The target is a DUF2188 domain-containing protein from Streptomyces.

Target sequence: METQRYTIGKRDEEGFYPVTVDQTPAGTVHRRHGSWYATMPGHPVQRAADRHQAAAHLVTLIDQGKRPPSPLRPPSTHPPTGCAPP

Starting nanobody, numbered sequentially along the chain: EVQLVESGGGLVQAGGSLRLSCAASGFDFNAWRMTWYRQAPGKEREWVAAIILEDLTFYADSVKGRFTISRDNSKNTVYLQMNSLKPEDTAVYYCNVKIGVPGRPITSYWGQGTQVTVSS

Folding the sequences together gives this model.
Amino acid sequence: METQRYTIGKRDEEGFYPVTVDQTPAGTVHRRHGSWYATMPGHPVQRAADRHQAAAHLVTLIDQGKRPPSPLRPPSTHPPTGCAPP
Amino acid sequence: EVQLVESGGGLVQAGGSLRLSCAASGFDFNAWRMTWYRQAPGKEREWVAAIILEDLTFYADSVKGRFTISRDNSKNTVYLQMNSLKPEDTAVYYCNVKIGVPGRPITSYWGQGTQVTVSS
């Protein structure tokens, strides 16, 4: 078994799997119509045959020095009004 | 700071239509997946639709074929066109973005919500 540079996390409620590369958030992978897709925010979506090939696209983008964009200021949270949290 | 402001909710009869808007600011709008959620009284929040880039769209099974998510990057705005509305669509609708950058946990940002009420 080879050492993997990425981790594919648990599928979220929106159908996307978070991916970290070298323990750093890089984007997501998801399945659509029998294909897998890798999304790094701010960059074109990349198609692959399976989830591991999709995650490998994110490794390639990281190796090219590409990163998700950061907000211009510290983020603030606005909890949804009227939400019934657990 | 990240801000999301929903509008366009209201009272509509079953079978009717509404278009919701979410105005976004404080982040690179074009880069991030934008999502609609809804929460009916006494129920857990549920995902409704998501959009990546201009036209890569995703829908919950309960709204497929009736709802259309879209975005206008020149206005930093996401839309939810809701057709063939049912009383079961009655809920507060929320816009959402999840932003994950190195060195920080993924953070969910929410708008204040807009009420949609569908009468039978």
């Amino acid at each position: 078994m080879e050492t993997q540079r990425y981790t594919i996390g648990k599928r979220d409620e929106e159908g996307f799997y978070p991916v970290t590369v070298d323990q750093t958030p890089a984007g997501t992978v998801h399945r659509r119509h029998g294909s897998w897709y890798a999304t790094m925010p701010g960059h074109p979506v990349q198609r692959a045959a399976d989830r591991h090939q999709a995650a490998a696209h994110l490794v390639t983008l990281i190796d090219q020095g590409k990163r998700p964009p950061s907000p211009l200021r510290p983020p603030s949270t606005h909890p949804p009004t009227g939400c019934a949290p657990p | 700071e990240v801000q999301l402001v929903e509008s366009g909710g209201g009272l509509v009869q079953a079978g009717g239509s509404l278009r919701l808007s979410c105005a976004a600011s404080g982040f690179d709008f074009n880069a991030w997946r934008m999502t609609w959620y809804r929460q009916a009284p006494g129920k857990e929040r549920e995902w409704v639709a998501a959009i990546i880039l201009e036209d890569l769209t995703f829908y919950a099974d309960s709204v497929k074929g009736r709802f259309t998510i879209s975005r206008d990057n020149s206005k930093n705005t996401v839309y939810l066109q809701m057709n063939s509305l049912k009383p079961e669509d009655t809920a507060v609708y929320y816009c959402n973005v999840k932003i994950g950058v190195p060195g920080r946990p993924i953070t969910s940002y929410w708008g204040q919500g807009t009420q949609v009420t569908v009468s039978s």

All structures and binding outcomes here are computed predictions, not measurements.

The first mutant swaps binder Arg33 to Ala in CDR1, and the predicted effect on binding is strongly unfavorable. In the starting design, which is the baseline, Arg33 forms salt bridges with target Asp12 and Glu14 and rests against target Phe16. Alanine has neither the charge nor the reach to do this, which probably explains why the mutant cannot be placed reliably on the target.

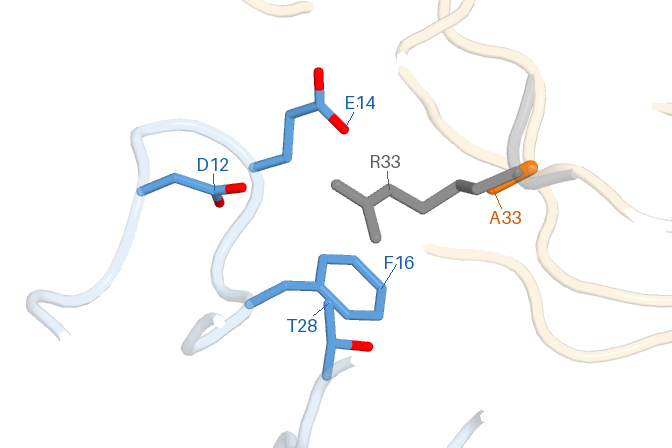
Arg33 to Ala is overlaid on the baseline pose, with the old side chain gray, the new one orange, and target Asp12, Glu14, Phe16 and Thr28 blue. Only one of the repeated predictions is pictured each time, with dashes for its possible hydrogen bonds; the description keeps to bonds found in a majority of the models.

In simulations of the complex, the Arg33 to Met mutant is predicted to bind far less favorably than the baseline. Methionine retains much of arginine's length and could in principle lie against target Phe16, but it offers no charge to target Asp12 and Glu14. Again no dependable binding arrangement emerges, suggesting that a long side chain alone is not enough.

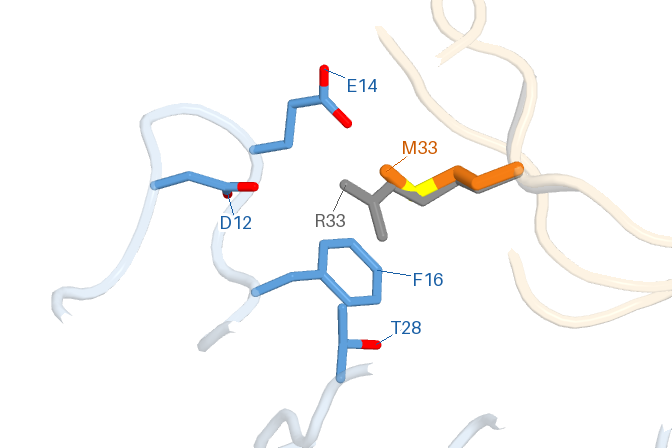
Arg33 to Met is overlaid on the baseline pose beside target Asp12, Glu14, Phe16 and Thr28.

With Ile52 to Val in CDR2 and Pro102 to Leu in CDR3, the modelled complex seems more loosely bound. Binder Ile52 touches target Phe16 and Thr39, whereas the shorter valine reaches only Phe16. Leu102 meets target Thr24, as the proline does. The lost packing is a plausible cause, but removing proline may also loosen CDR3, and the two effects cannot be separated.

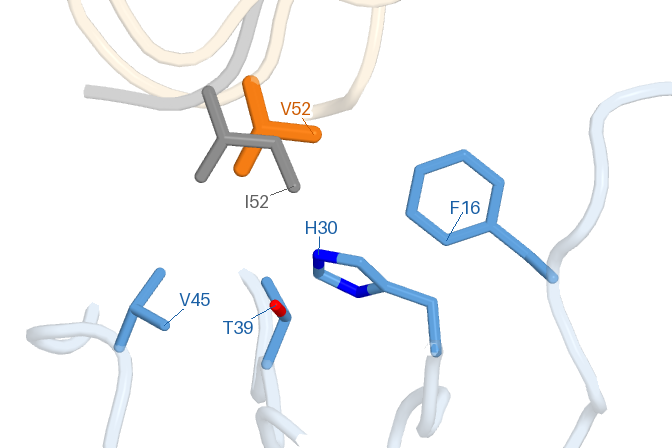
Ile52 to Val is shown with target Phe16, His30, Thr39 and Val45.

Against the target, combining Trp32 to Val, Pro102 to Thr and Arg104 to Ile makes for a much worse predicted binder. In the baseline, Trp32 of CDR1 lies against target Pro41, Pro68 and Pro69, binder Pro102 meets target Thr24, and Arg104 of CDR3 has no lasting partner. The mutant's placement is too uncertain to read new contacts from. Losing the broad tryptophan ring is a likely contributor, though any of the swaps could matter.

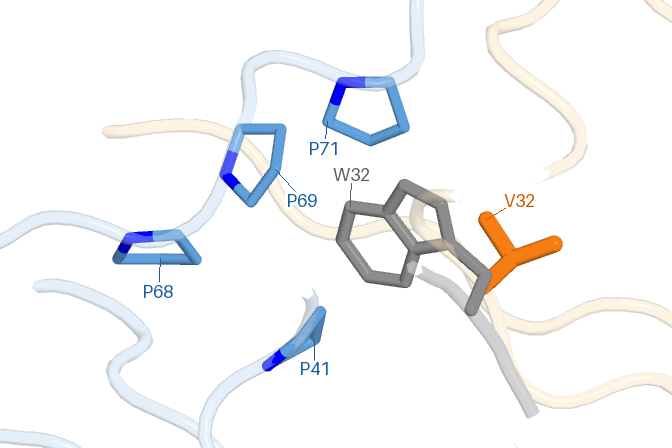
Trp32 to Val is shown with target Pro41, Pro68, Pro69 and Pro71.

If Trp32 to His and Leu56 to Met go ahead, the baseline is expected to remain the better binder. Histidine only grazes target Pro41 and gives up Pro68 and Pro69. In CDR2, Met56 keeps leucine's contact with target Val45 and adds target Arg32. Any benefit from that addition appears too small to offset the thinner contact with the prolines.

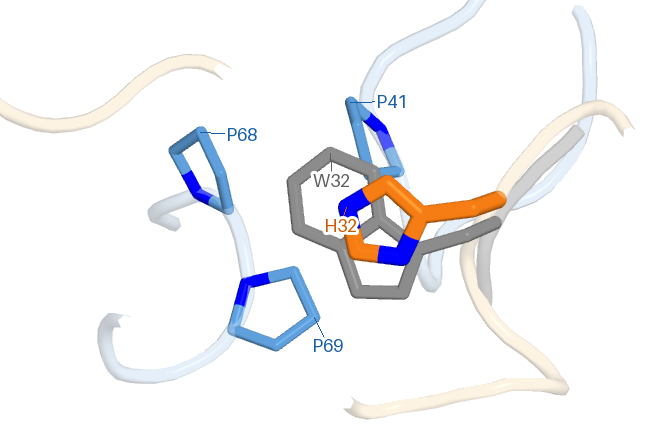
Trp32 to His is shown with target Pro41, Pro68 and Pro69.

Compared with the baseline, the mutant carrying Asp28 to Phe, Arg33 to Tyr and Leu56 to Glu is predicted to reduce affinity sharply. The swaps alter the binder's partners for target Pro69, the acidic Asp12 and Glu14, and Val45, respectively, and no trustworthy pose results. Tyrosine cannot form salt bridges, so the outcome fits the earlier Arg33 mutants, but it says little about the other two swaps.

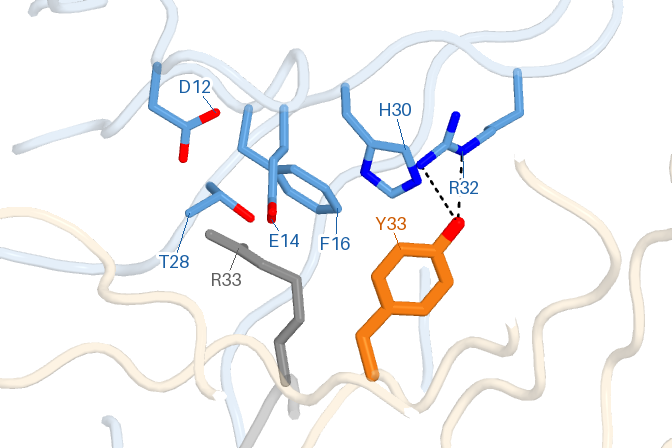
Arg33 to Tyr is shown with target residues including Asp12, Glu14 and Phe16.

Gly26 to Lys in CDR1 is evaluated for its effect on binding, and the computed call is unfavorable. Glycine only brushes target Pro71 and Leu72, and lysine is similarly peripheral beside target Leu72 and Arg73. Nearby, binder Asp28 loses its contact with target Pro69. The loop may need glycine's backbone freedom, or a positive charge may sit poorly near the target arginine.

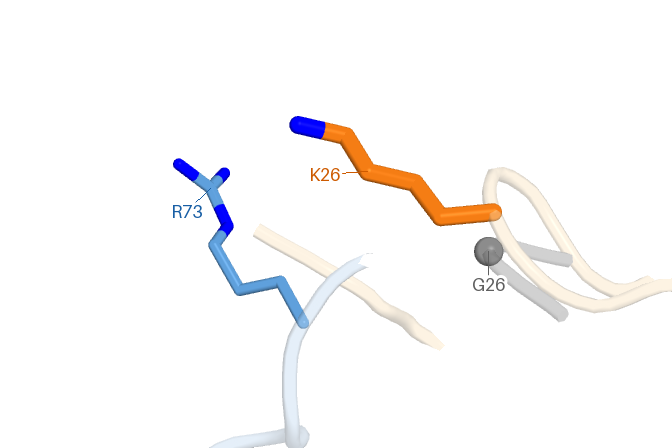
Gly26 to Lys is shown with target Arg73.

In simulations, a mutant with Trp32 to Glu, Leu56 to Phe and Phe58 to Ile is predicted to bind less favorably than the baseline. Glu32 merely skims target Pro41 and Pro71, and binder Pro102 leaves target Thr24. In CDR2, Ile58 keeps target Phe16, His30 and Arg32, while Phe56 adds target His30 and Tyr37 to the contact with Val45. Binder Leu53 also gains target Gly42 and Pro44, and binder Asp28 gains a backbone hydrogen bond with target Pro71. These gains apparently do not cover the losses, of which the tryptophan's packing is the most conspicuous.

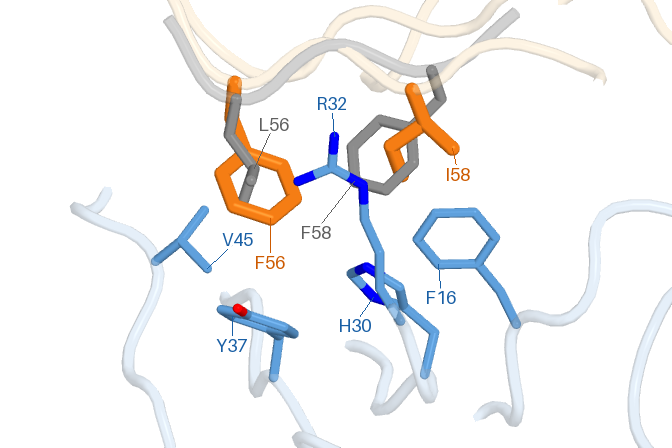
Phe58 to Ile and Leu56 to Phe are shown with target Phe16, His30, Arg32, Tyr37 and Val45.

With Trp32 to His alone, the predicted complex seems more loosely bound. Packing against target Pro41, Pro68 and Pro69 dwindles to a glancing touch on Pro69. This isolates position 32 as important. Proline rings stack well on aromatic faces, and the smaller, more polar histidine probably cannot span the cluster as tryptophan does.

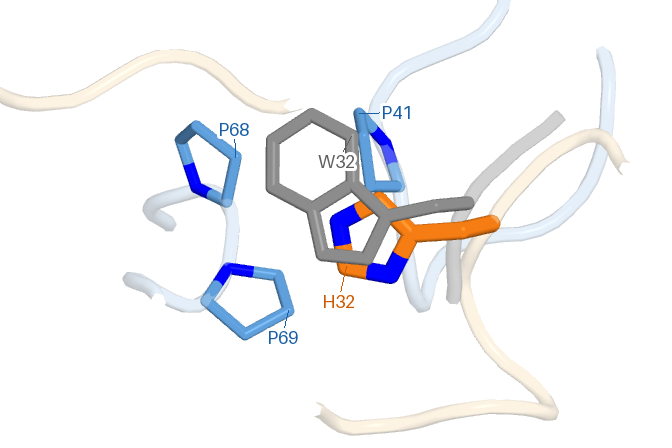
The lone Trp32 to His swap is shown beside target Pro41, Pro68 and Pro69.

Pairing Arg33 to Trp with Ile52 to Tyr makes for a far worse binder in the prediction. Both original residues touch target Phe16, and the mutant settles into no convincing pose. Tryptophan cannot replace the salt bridges to target Asp12 and Glu14, and two bulky rings may also crowd this patch. The effect of Tyr52 itself remains unresolved.

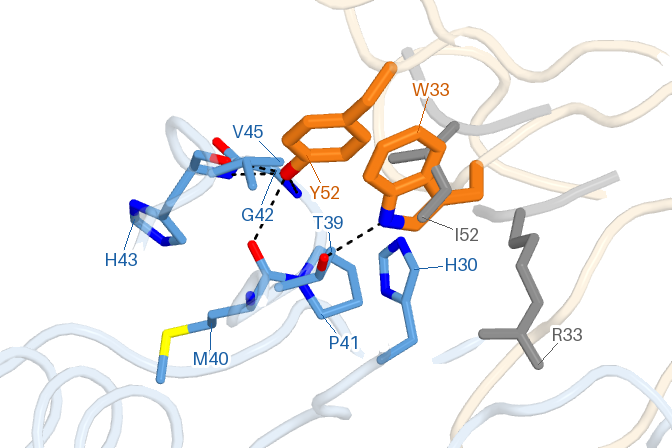
Ile52 to Tyr and Arg33 to Trp are shown with target residues including His30, Thr39, Pro41 and Val45.

If Phe58 to Tyr and Val101 to Tyr go ahead, the baseline is expected to be outperformed as a binder. Tyr58 preserves the packing against target Phe16, His30 and Arg32 and adds a hydrogen bond to His30. In CDR3, Val101 reaches only target Pro71, while tyrosine extends to Pro74 and Pro75 as well. A new hydroxyl at one site and a ring against prolines at the other could each help. Both swaps are carried into the new baseline.

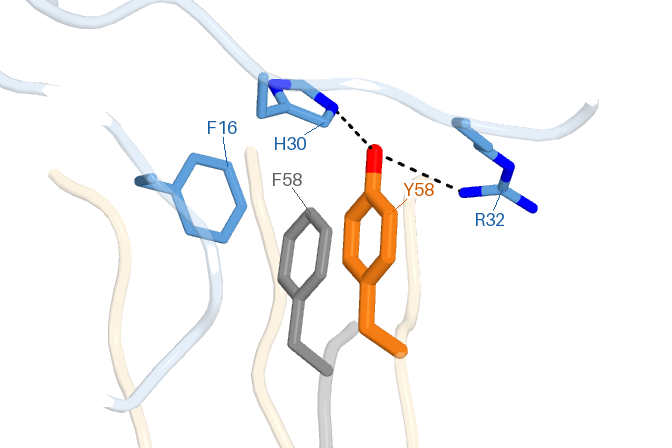
Phe58 to Tyr is shown with target Phe16, His30 and Arg32.

Asp28 to Trp with Ile106 to Leu, compared with this baseline, is predicted to reduce affinity. Despite its size, Trp28 finds only the same partner as aspartate, target Pro69. In CDR3, Ile106 lightly touches target Pro18 and Pro25, and leucine retains just the touch on Pro18. Binder Tyr101 also loses target Pro74 and Pro75, so the cost may be indirect.

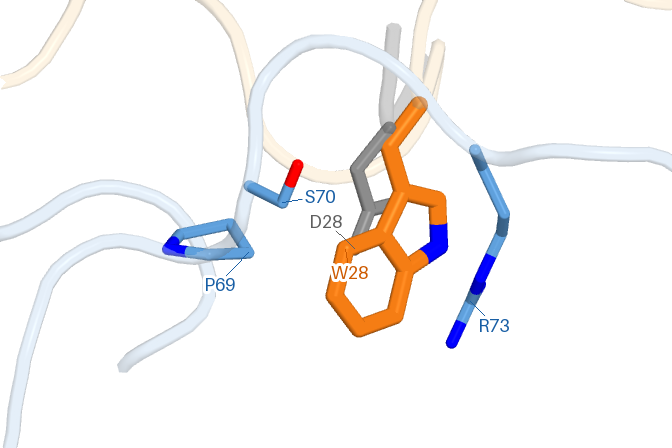
Asp28 to Trp is shown with target Pro69, Ser70 and Arg73.

Leu56 to Tyr is evaluated on its own, and the predicted effect on binding is favorable. Tyrosine sits against target Val45 just as leucine does, while neighboring binder Thr57 loses a backbone hydrogen bond to target Arg32. These contacts do not explain the gain. Tyr56 joins Tyr58 and Tyr101 in the baseline.

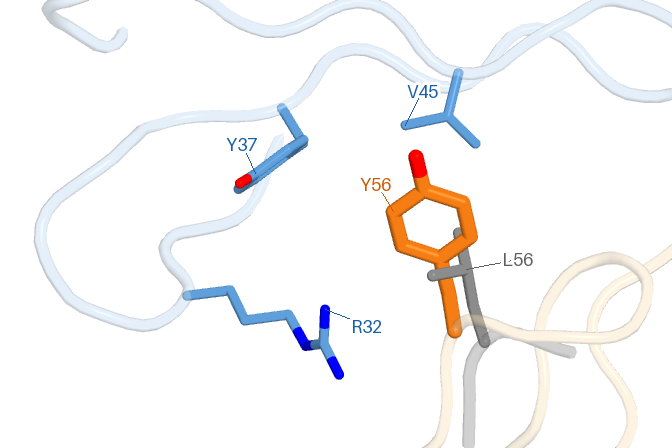
Leu56 to Tyr is shown with target Arg32, Tyr37 and Val45.

In simulations of the complex, the Ala31 to Tyr mutant is computed to bind far less favorably than the baseline. This CDR1 alanine nestles against target Pro41 and Pro69 while its backbone hydrogen bonds to that of target Gly42. Tyrosine still touches these residues, but the hydrogen bond disappears. Binder Tyr101 also loses target Pro74 and Pro75, and binder Arg104 loses its hydrogen bond to the Pro75 backbone. The large ring probably prevents the close approach that alanine allows.

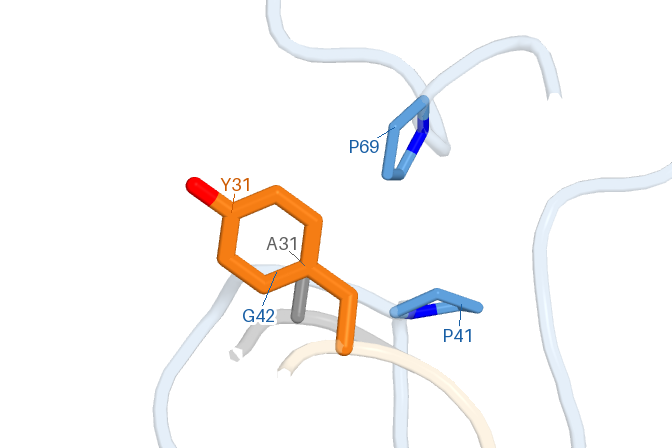
Ala31 to Tyr is shown with target Pro41, Gly42 and Pro69.

With Ile52 to Asp, Gly100 to Ile and Arg104 to Tyr, the modelled complex seems more tightly bound. Gly100 in CDR3 has no stable partner, whereas isoleucine fits against target Pro25, Pro41 and Pro68 and makes a backbone hydrogen bond to target Ser70. Tyr104 trades arginine's hold on target Pro75 for packing against Arg73 and Pro80. Asp52 gives up target Phe16 and Thr39 with no steady replacement.

The pose also shifts. Binder Leu53 gains target Thr39 and Pro41, and framework Trp47 gains target Glu13, while binder Ala31, Tyr56 and Tyr101 lose target Pro41, Val45 and Pro74, respectively. The new nonpolar packing in CDR3 plausibly outweighs the losses, but no swap can be credited alone. All three enter the baseline.

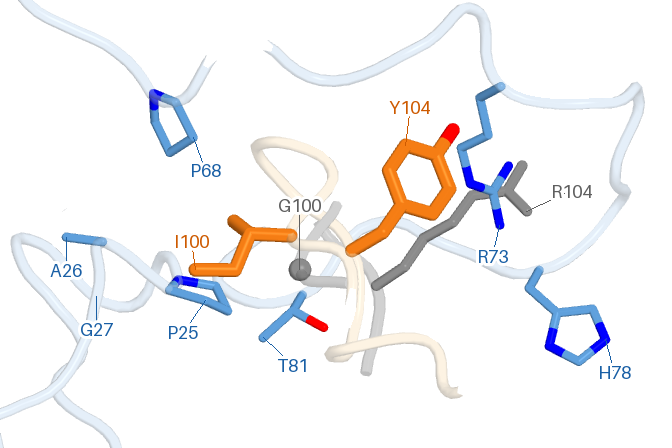
Arg104 to Tyr and Gly100 to Ile are shown with target residues including Pro25, Pro68, Arg73 and Thr81.

Against the target, Trp32 to Glu makes for a worse predicted binder than the updated baseline. Glutamate keeps target Pro41 but loses Pro68 and Pro69. Binder Phe27 parts from target Pro71, and binder Tyr104 from target Arg73 and Pro80, although binder Tyr101 picks up target Ser70, Pro74 and Pro75. A charged side chain seems a poor substitute for a broad ring on this nonpolar patch, and Trp32 stays.

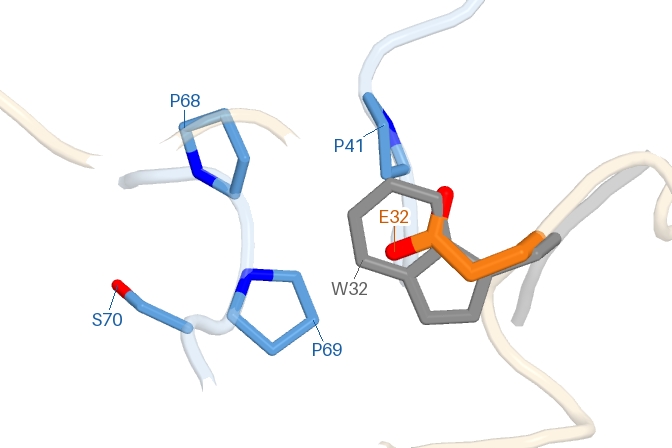
Trp32 to Glu is shown with target Pro41, Pro68, Pro69 and Ser70.

The best design overall carries Ile52 to Asp, Leu56 to Tyr, Phe58 to Tyr, Gly100 to Ile, Val101 to Tyr and Arg104 to Tyr. It is predicted to bind far better than the starting nanobody, and its interface is modelled with confidence.

Final sequence: EVQLVESGGGLVQAGGSLRLSCAASGFDFNAWRMTWYRQAPGKEREWVAAIDLEDYTYYADSVKGRFTISRDNSKNTVYLQMNSLKPEDTAVYYCNVKIIYPGYPITSYWGQGTQVTVSS

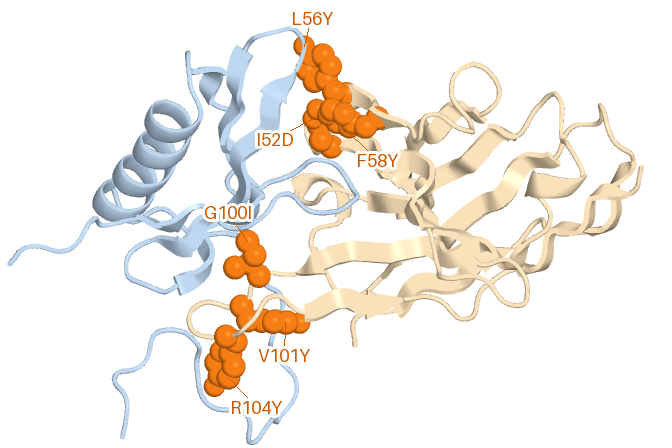
The whole final complex is shown with the target pale blue, the binder pale orange and the side chains that differ from the start as orange spheres.

The predictions favor a binder that meets the target's acidic loop with positive charge. Binder Arg33 pairs with target Asp12 and Glu14, and every mutant lacking it fares far worse. Binder Lys98, Thr35 and Tyr37 also engage Glu14, though their importance is untested.

Against the target's prolines, the predictions favor broad rings and nonpolar side chains: tryptophan at binder position 32 and, as parts of combined swaps, isoleucine at 100 and tyrosine at 101 and 104. Near target His30 and Arg32, they favor tyrosine at binder positions 56 and 58, with only Tyr56 shown to help on its own. Asp52 is carried along without evidence of a benefit of its own.

Added bulk does not suit every position. The predictions favor keeping alanine at binder position 31, where the backbones meet, and glycine at 26. They argue against a large ring at 31, lysine at 26, a smaller or charged replacement for Trp32, and an uncharged replacement for Arg33.